# Nanobody replacements against a bacterial 4Fe-4S binding protein

The target, a bacterial 4Fe-4S binding protein: MAAVKATPKAEVTIKKDWCKGCGICVHYCPKGVLAMSENLKAEVKNPEECTGCGNCEIYCPDFAVSLRRIQ

The starting nanobody, numbered sequentially: QVQLVESGGGSVQAGGSLRLSCAASGNAEGLNMMGWFRQGPGKEREGVASIFLKIGLTYYTDSVKGRFTISQDNAKNTIYLQMNSLKPEDTAMYFCAGKGRNEDPGEYSIKKLYWGRGTQVTVSS

In silico complex, binder last:
């Protein structure tokens, strides 16, 4: 079988208009999926590393982070 | 399923105070966070305040810090927003929001974001 890229277990979406840049989601992501942009908003940087744990969504005080399980 | 019902809205003159309530019913024990959002005339909805229910940690948008206080009564599954020193720009429909994880192991984000119908706050100058 040919090598297959890892498929993330979930997709993370950031609603930038709501995000106030607290960094909580970045702090609680164990896989480095999220980072702070130069505009001080959360952004998805390494989506393929997501395990679907949901910490980012659950702890966002702005309700700006959404997680959708892919599989 | 969780239902959120807001109350306490009304009209007040600038400088006045109002206290909003949001009661959660249904499987409210699964919620980990609740908060208040608002949408003013011609504006997009914005976050106002939120509270982590289990630990009581609070967060506020800058425009309301020092004037608004979010609090909870866990025995009643209710959060409050005490709004002091109200300004005309605080005029908005205020919505209660709640979120928590799905109780099924491994089920994430499938549906644990809830919204109330909103309560109107009008501040006249």
């Amino acid at each position: 079988m040919a090598a297959v890229k890892a498929t993330p277990k979930a997709e993370v979406t950031i609603k930038k208009d709501w995000c106030k840049g607290c960094g909580i989601c970045v702090h609680y992501c164990p896989k480095g999926v999220l980072a702070m942009s130069e505009n001080l908003k959360a952004e998805v940087k390494n989506p393929e590393e997501c395990t679907g744990c949901g910490n980012c969504e659950i702890y966002c005080p702005d309700f700006a982070v959404s997680l959708r399980r892919i599989q | 399923q969780v239902q959120l019902v807001e109350s306490g809205g009304g009209s007040v003159q600038a400088g006045g105070s109002l206290r909003l309530s949001c009661a959660a019913s249904g499987n409210a024990e699964g919620l980990n966070m609740m908060g208040w959002f608002r949408q003013g005339p011609g504006k997009e909805r914005e976050g106002v305040a939120s509270i982590f229910l289990k630990i009581g940690l609070t967060y506020y948008t800058d425009s309301v810090k020092g004037r608004f206080t979010i609090s909870q009564d866990n025995a009643k599954n209710t959060i409050y927003l005490q709004m002091n020193s109200l300004k005309p720009e605080d005029t908005a429909m205020y919505f209660c929001a709640g979120k928590g994880r799905n109780e099924d192991p491994g089920e994430y984000s499938i549906k644990k974001l809830y919204w109330g119908r909103g309560t109107q706050v009008t501040v006249s100058s």

All structures and binding outcomes here are predictions, with no experimental measurements behind them.

## CDR1 and its neighbours

In terms of predicted binding, the first step, M33→I, S109→P and V in place of K111, improves on the starting design and becomes the parent. CDR1's I33 keeps target Y59 and F63 but gives up C60 and P61. In CDR3, P109 gains a backbone hydrogen bond to target R69, and V111 meets target E57 and I58, where lysine made no lasting contact. The added packing may help, though the three replacements cannot be separated.

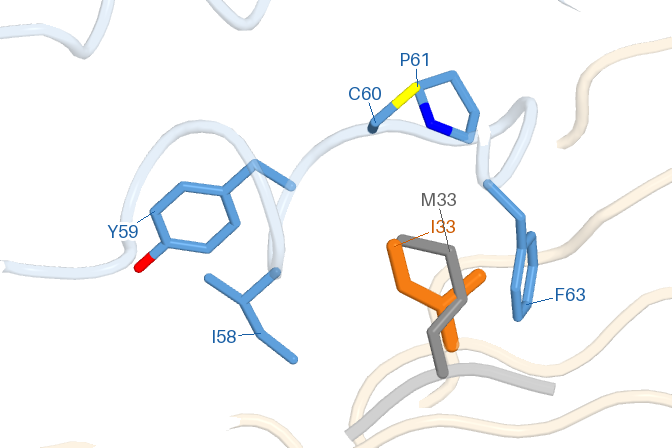
M33→I beside target Y59, C60, P61 and F63, with the old side chain gray, the new one orange and target residues blue. The close-ups each come from a single predicted structure, whose polar contacts are dashed; the text counts only contacts that most of the models share.

With G35→L, the binder is predicted to hold the target far less firmly. Glycine only grazes target F63, and with leucine no reliable pose emerges, suggesting there is little room for a side chain.

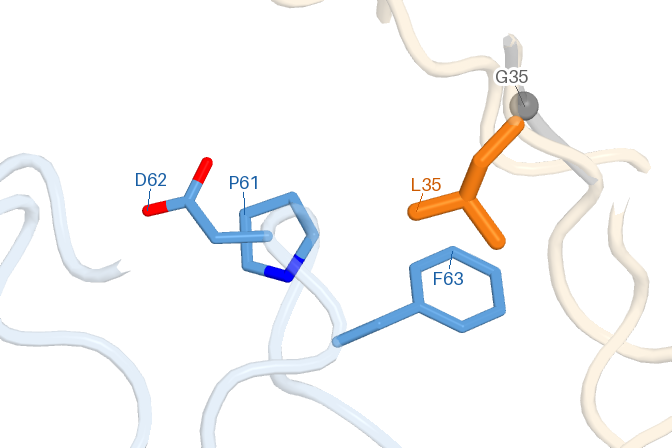
G35→L laid onto the parent's pose, near target P61, D62 and F63.

Put simply, N32→P makes the modelled binder stick less tightly. Proline still lies against target I58, and CDR2 adds contacts, but binder P109 loses its hydrogen bond to target R69. A stiffened CDR1 may seat the binder differently.

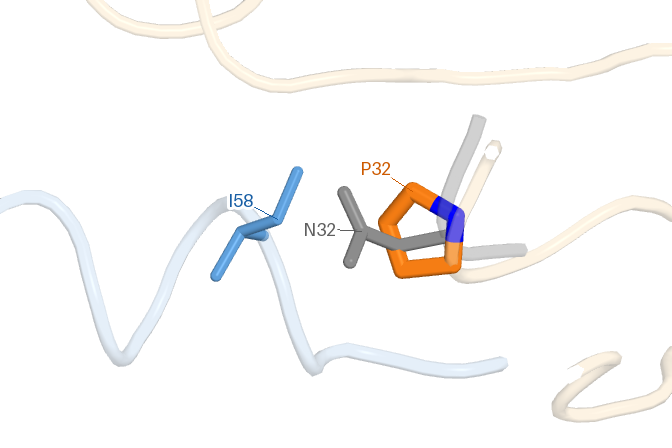
N32→P beside target I58.

## The surface around target P61 and F63

Introduced into the parent, binder Y59→I produces no net change in predicted binding and is not kept. Both side chains rest on target P61, so this CDR2 position seems not to need an aromatic ring.

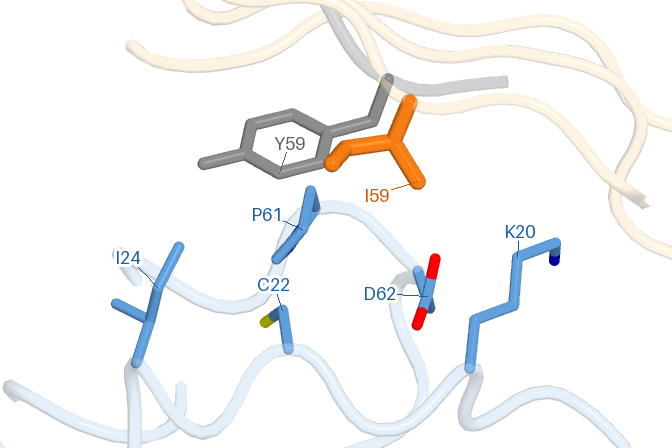
Binder Y59→I near target K20, I24 and P61.

The computed outcome for N32→H, I33→P, Y108→E and L113→Y is a large loss. H32 trades target I58 for Y59, which P33 releases. E108 and Y113 add hydrogen bonds, but binder R101 leaves target I58 and P109 loses its bond to target R69. Poorer coverage of I58 may outweigh the new polar contacts.

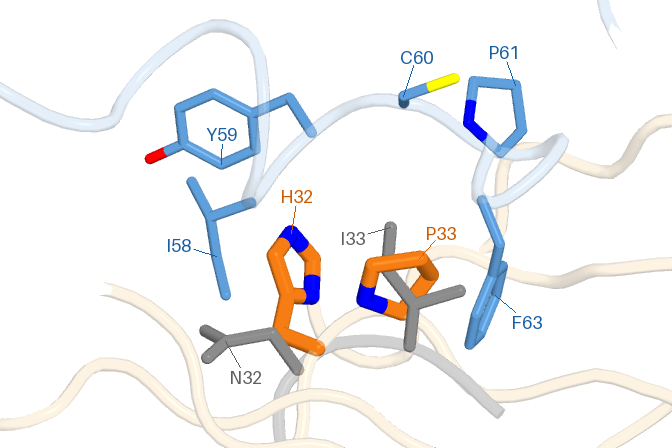
I33→P and N32→H near target I58, Y59 and F63.

Consider A97→W, G98→I and L113→W, which together hurt predicted binding. Both tryptophans reach target F63, but the binder shifts: its N32 leaves target I58, I33 moves from target F63 to I58, and framework F37 leaves target W18. The extra bulk probably displaces it.

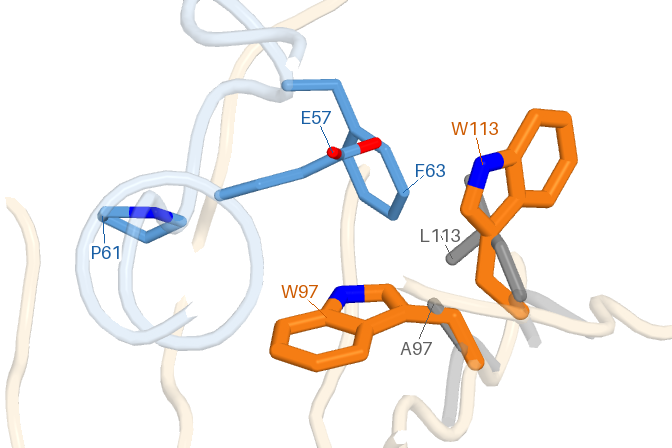
A97→W and L113→W near target E57, P61 and F63, with the parent laid onto the new pose.

## CDR3 and target R69

For modelled binding, F52→N, G100→A and Y108→F are neither a gain nor a loss, and the parent stays. N52 gives up most contact with target Y59 and P61, A100 still only brushes target I58, and F108 keeps target R69. Unless effects cancel, neither the ring at 52 nor the hydroxyl at 108 is essential.

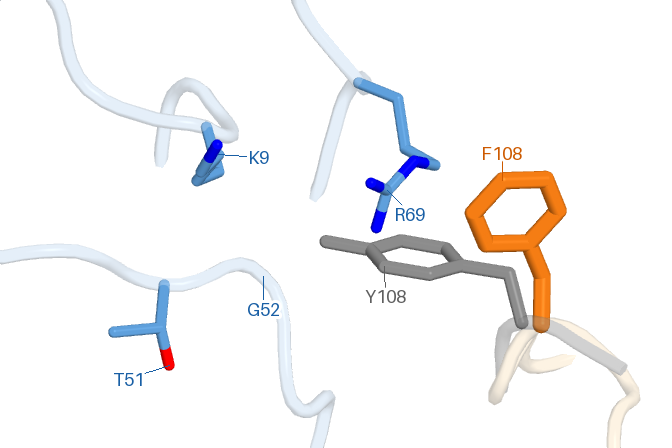
Y108→F near target K9, G52 and R69.

With I110→R, the binder is expected to hold about as firmly, and the parent is unchanged. Isoleucine hardly reaches target R69, and arginine puts a like charge beside it, perhaps tolerated because water screens the repulsion.

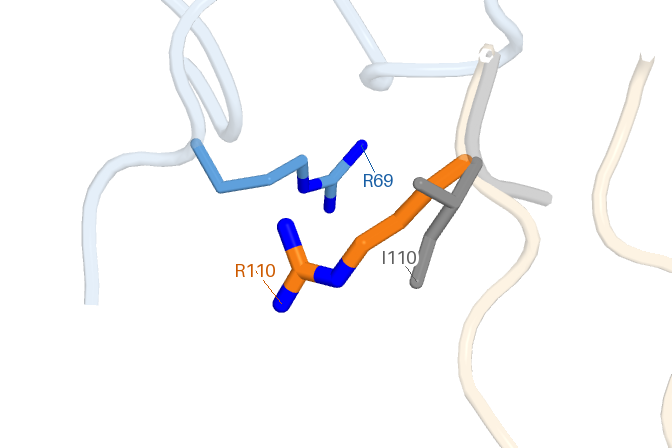
I110→R beside target R69.

In short, Y108→K makes the binder stick more tightly in the prediction, giving a new parent. Tyrosine lay against target R69, whereas lysine has no persistent partner. The contacts do not explain the gain.

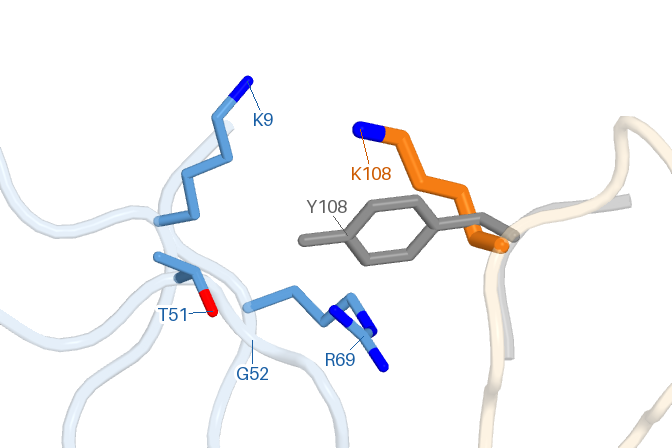
Y108→K near target K9, G52 and R69.

Placed in this parent, G35→F, S50→R and P109→L produce a large predicted loss. No dependable pose remains. S50 had hydrogen-bonded to the backbone of target P61, and P109 had engaged target C53 and R69. Crowding at 35 could suffice, given the earlier leucine result.

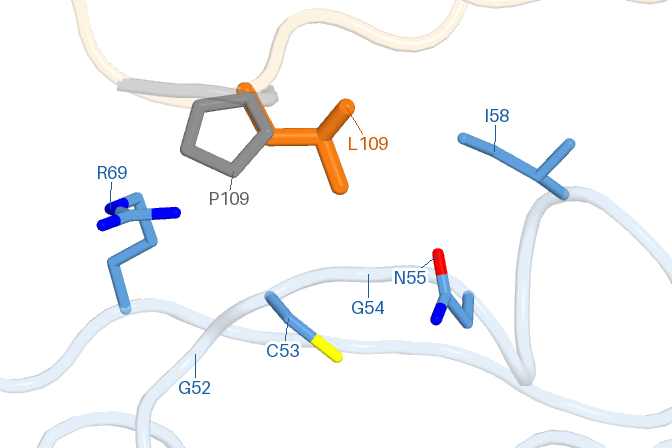
P109→L near target C53, G54 and R69.

## The target stretch from C53 to F63

Against the parent, the modelled outcome for I33→V, R101→Y, I110→Y and V111→T is a heavy loss. V33 and Y110 keep their partners, and T111 adds a hydrogen bond to target E57. Y101 retains target N55 and I58 but lacks arginine's bond to the target C53 backbone, while binder P109 also leaves C53. Loosening there may contribute.

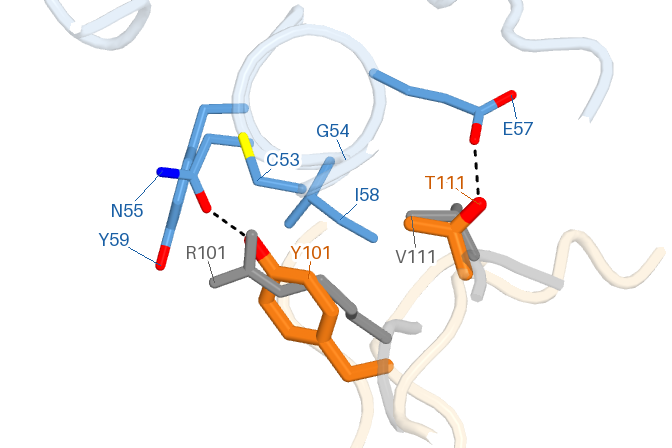
R101→Y and V111→T near target C53, N55, E57 and I58.

Take binder Y59→D, A97→I, K99→T and L113→I, which badly hurt predicted binding. The complex has no credible pose. K99 had hydrogen-bonded to the backbone of target E57 and C60 while lying along I58 and F63, a reach threonine cannot match. The step also puts a charge by target P61 and alters two more contacts with F63, so the cause is uncertain.

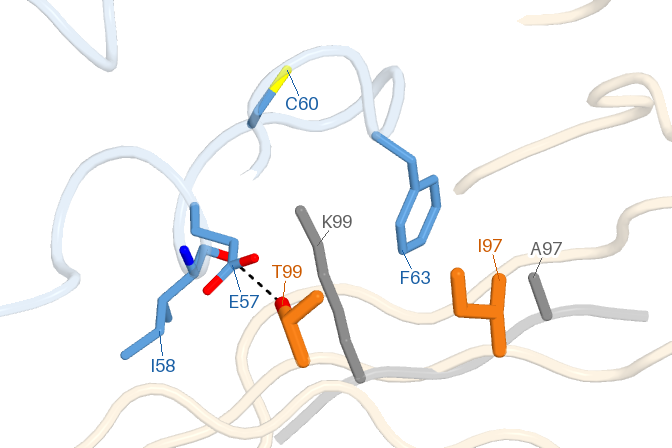
K99→T and A97→I near target E57, C60 and F63.

In terms of computed binding, binder I33→V, Y59→K, G98→T and K99→Y fall far behind the parent. No pose can be trusted. Tyrosine lacks the flexible, charged tip with which K99 meets the target backbone, though threonine at 98 could also crowd target F63.

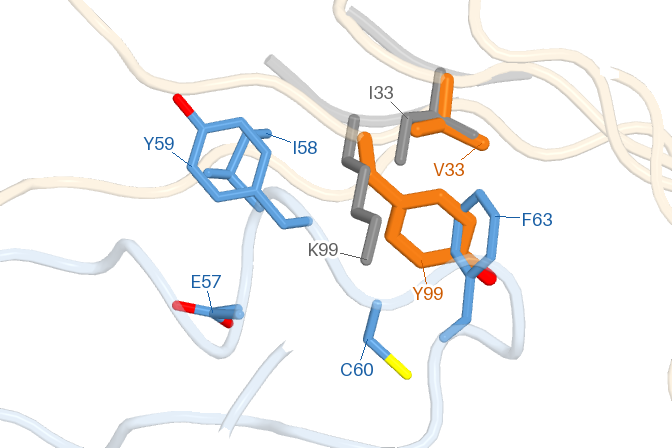
K99→Y and I33→V laid onto the parent's pose, near target E57, C60 and F63.

With N32→G, G100→N, R101→N and I110→M, the predicted hold is weaker. G32 loses target I58, which both asparagines merely skim, and M110 retreats from target R69. N101 also forfeits the hydrogen bonds to target C53 and N55. New CDR2 contacts with target I24 apparently do not compensate.

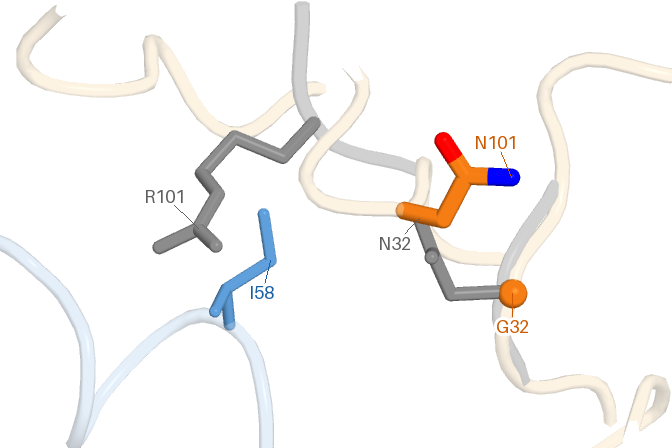
R101→N and N32→G near target I58, with the parent laid onto the new pose.

Simply put, N32→V, L57→P, K108→Y and L113→Y make the modelled binder stick more tightly, and this becomes the parent. V32 covers target Y59 as well as I58. Y113 keeps target F63 and adds packing and a hydrogen bond to E57, a good match for a ring with a hydroxyl. Y108 returns to target R69, P57 makes no stable contact, and P109 releases target C53 and R69. Y113 also appeared in a much poorer combination, so it cannot take the credit alone.

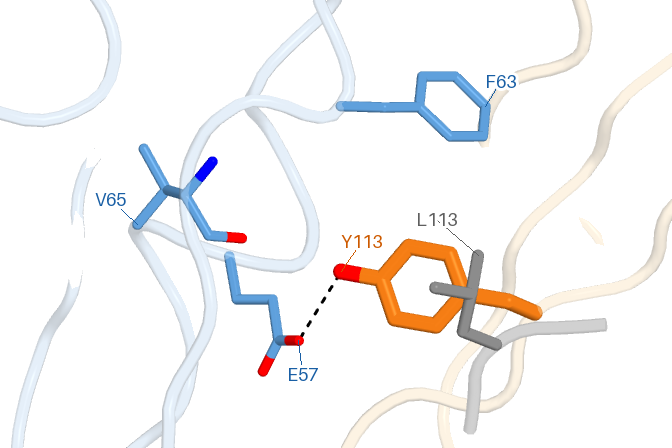
L113→Y near target E57, F63 and V65.

Introduced into the parent, V32→W produces a steep drop in predicted binding. Tryptophan touches the same target I58 and Y59, and only binder I110's contact with target G54 disappears. That hardly explains the drop, though the ring may be too large to fit comfortably.

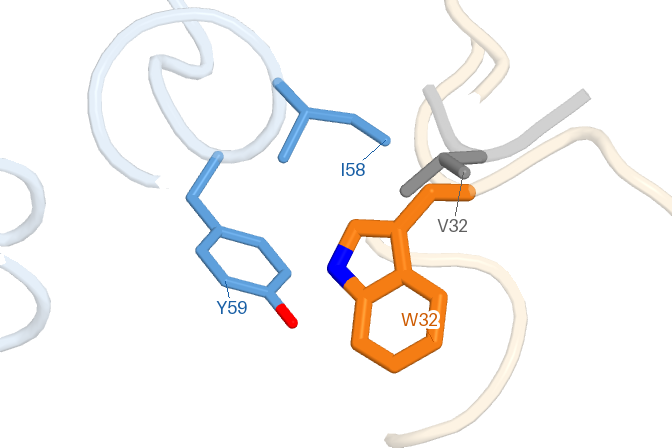
V32→W beside target I58 and Y59.

## The outer loops and the centre of the interface

The predicted outcome for E29→Y, E103→Y and G106→Y is a wash, so the parent stands. None of these positions settles against the target before or after, which likely leaves the rings nothing to bury.

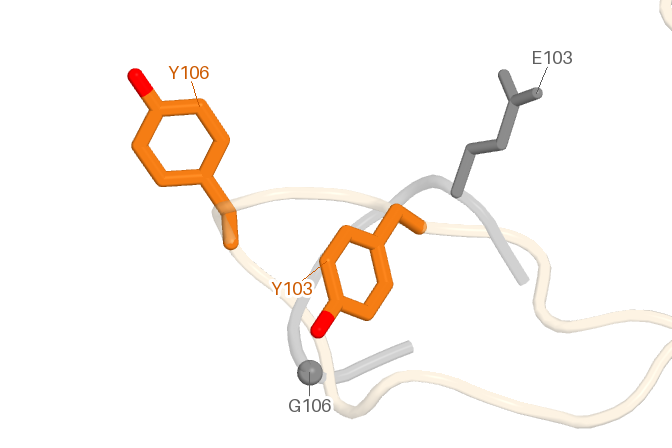
G106→Y and E103→Y, with the parent laid onto the new pose and no target residue close enough to draw.

Now consider I33→T, K99→I and V111→A, which sharply hurt computed binding. T33 exchanges target Y59 for a hydrogen bond to the I58 backbone, and A111 keeps its partners. I99 preserves packing on target I58 and F63 but loses both backbone hydrogen bonds, suggesting that hydrophobic contact alone is insufficient here.

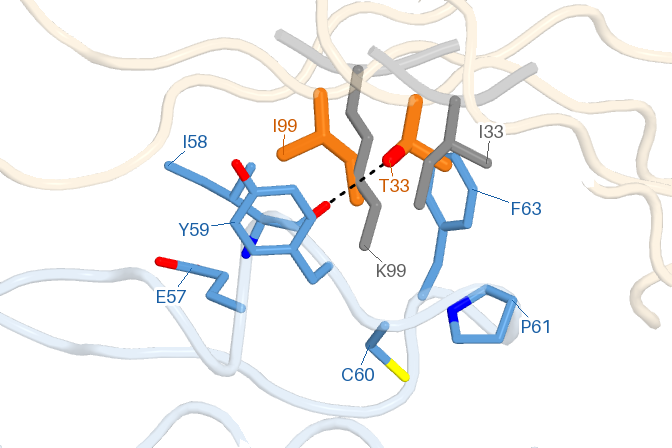
K99→I and I33→T near target E57, I58, C60 and F63.

In predicted binding, binder Y59→N, G98→F, K99→Y and I110→N are a large setback from the parent. No convincing pose forms. The step removes K99's bonding tip, adds bulk beside target F63, and makes polar the residues that touched target I24, P61 and G54. Any of these could matter.

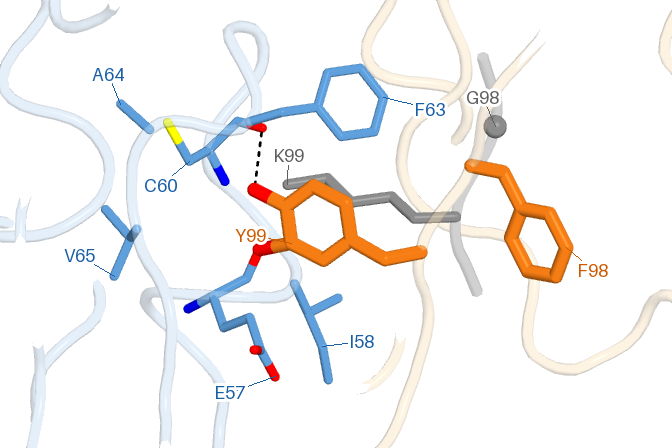
K99→Y and G98→F near target E57, C60 and F63.

## What the target wants

The best design carries N32→V, M33→I, L57→P, S109→P, K111→V and L113→Y. It is predicted to bind far better than the start, with a confidently modelled interface.

Its sequence is: QVQLVESGGGSVQAGGSLRLSCAASGNAEGLVIMGWFRQGPGKEREGVASIFLKIGPTYYTDSVKGRFTISQDNAKNTIYLQMNSLKPEDTAMYFCAGKGRNEDPGEYPIVKYYWGRGTQVTVSS

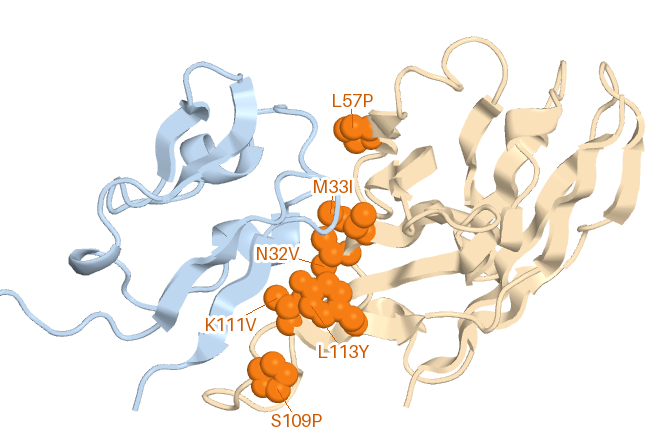
The final complex, with the target pale blue, the binder pale orange and side chains differing from the start as orange spheres.

The predictions favor compact hydrophobic residues over target I58, Y59 and F63: binder V32, I33, A97 and V111, with Y113 spanning target E57 and F63. They also favor long polar side chains at K99, which bonds to the backbone of target E57 and C60, and R101, which bonds to target C53 and N55. Every design replacing either fares worse, although always alongside other changes.

Framework F37, R45 and W115 meet target W18 but were never varied. Near target P61, binder S50 supplies a backbone-directed hydrogen bond, and binder position 59 accepts tyrosine or isoleucine. Positions 108 and 110 tolerate varied chemistry, and tyrosines at 29, 103 and 106 bring no net gain.

The predictions argue against bulk at binder G35, tryptophan or proline at 32 and, less certainly, larger residues at A97 and G98.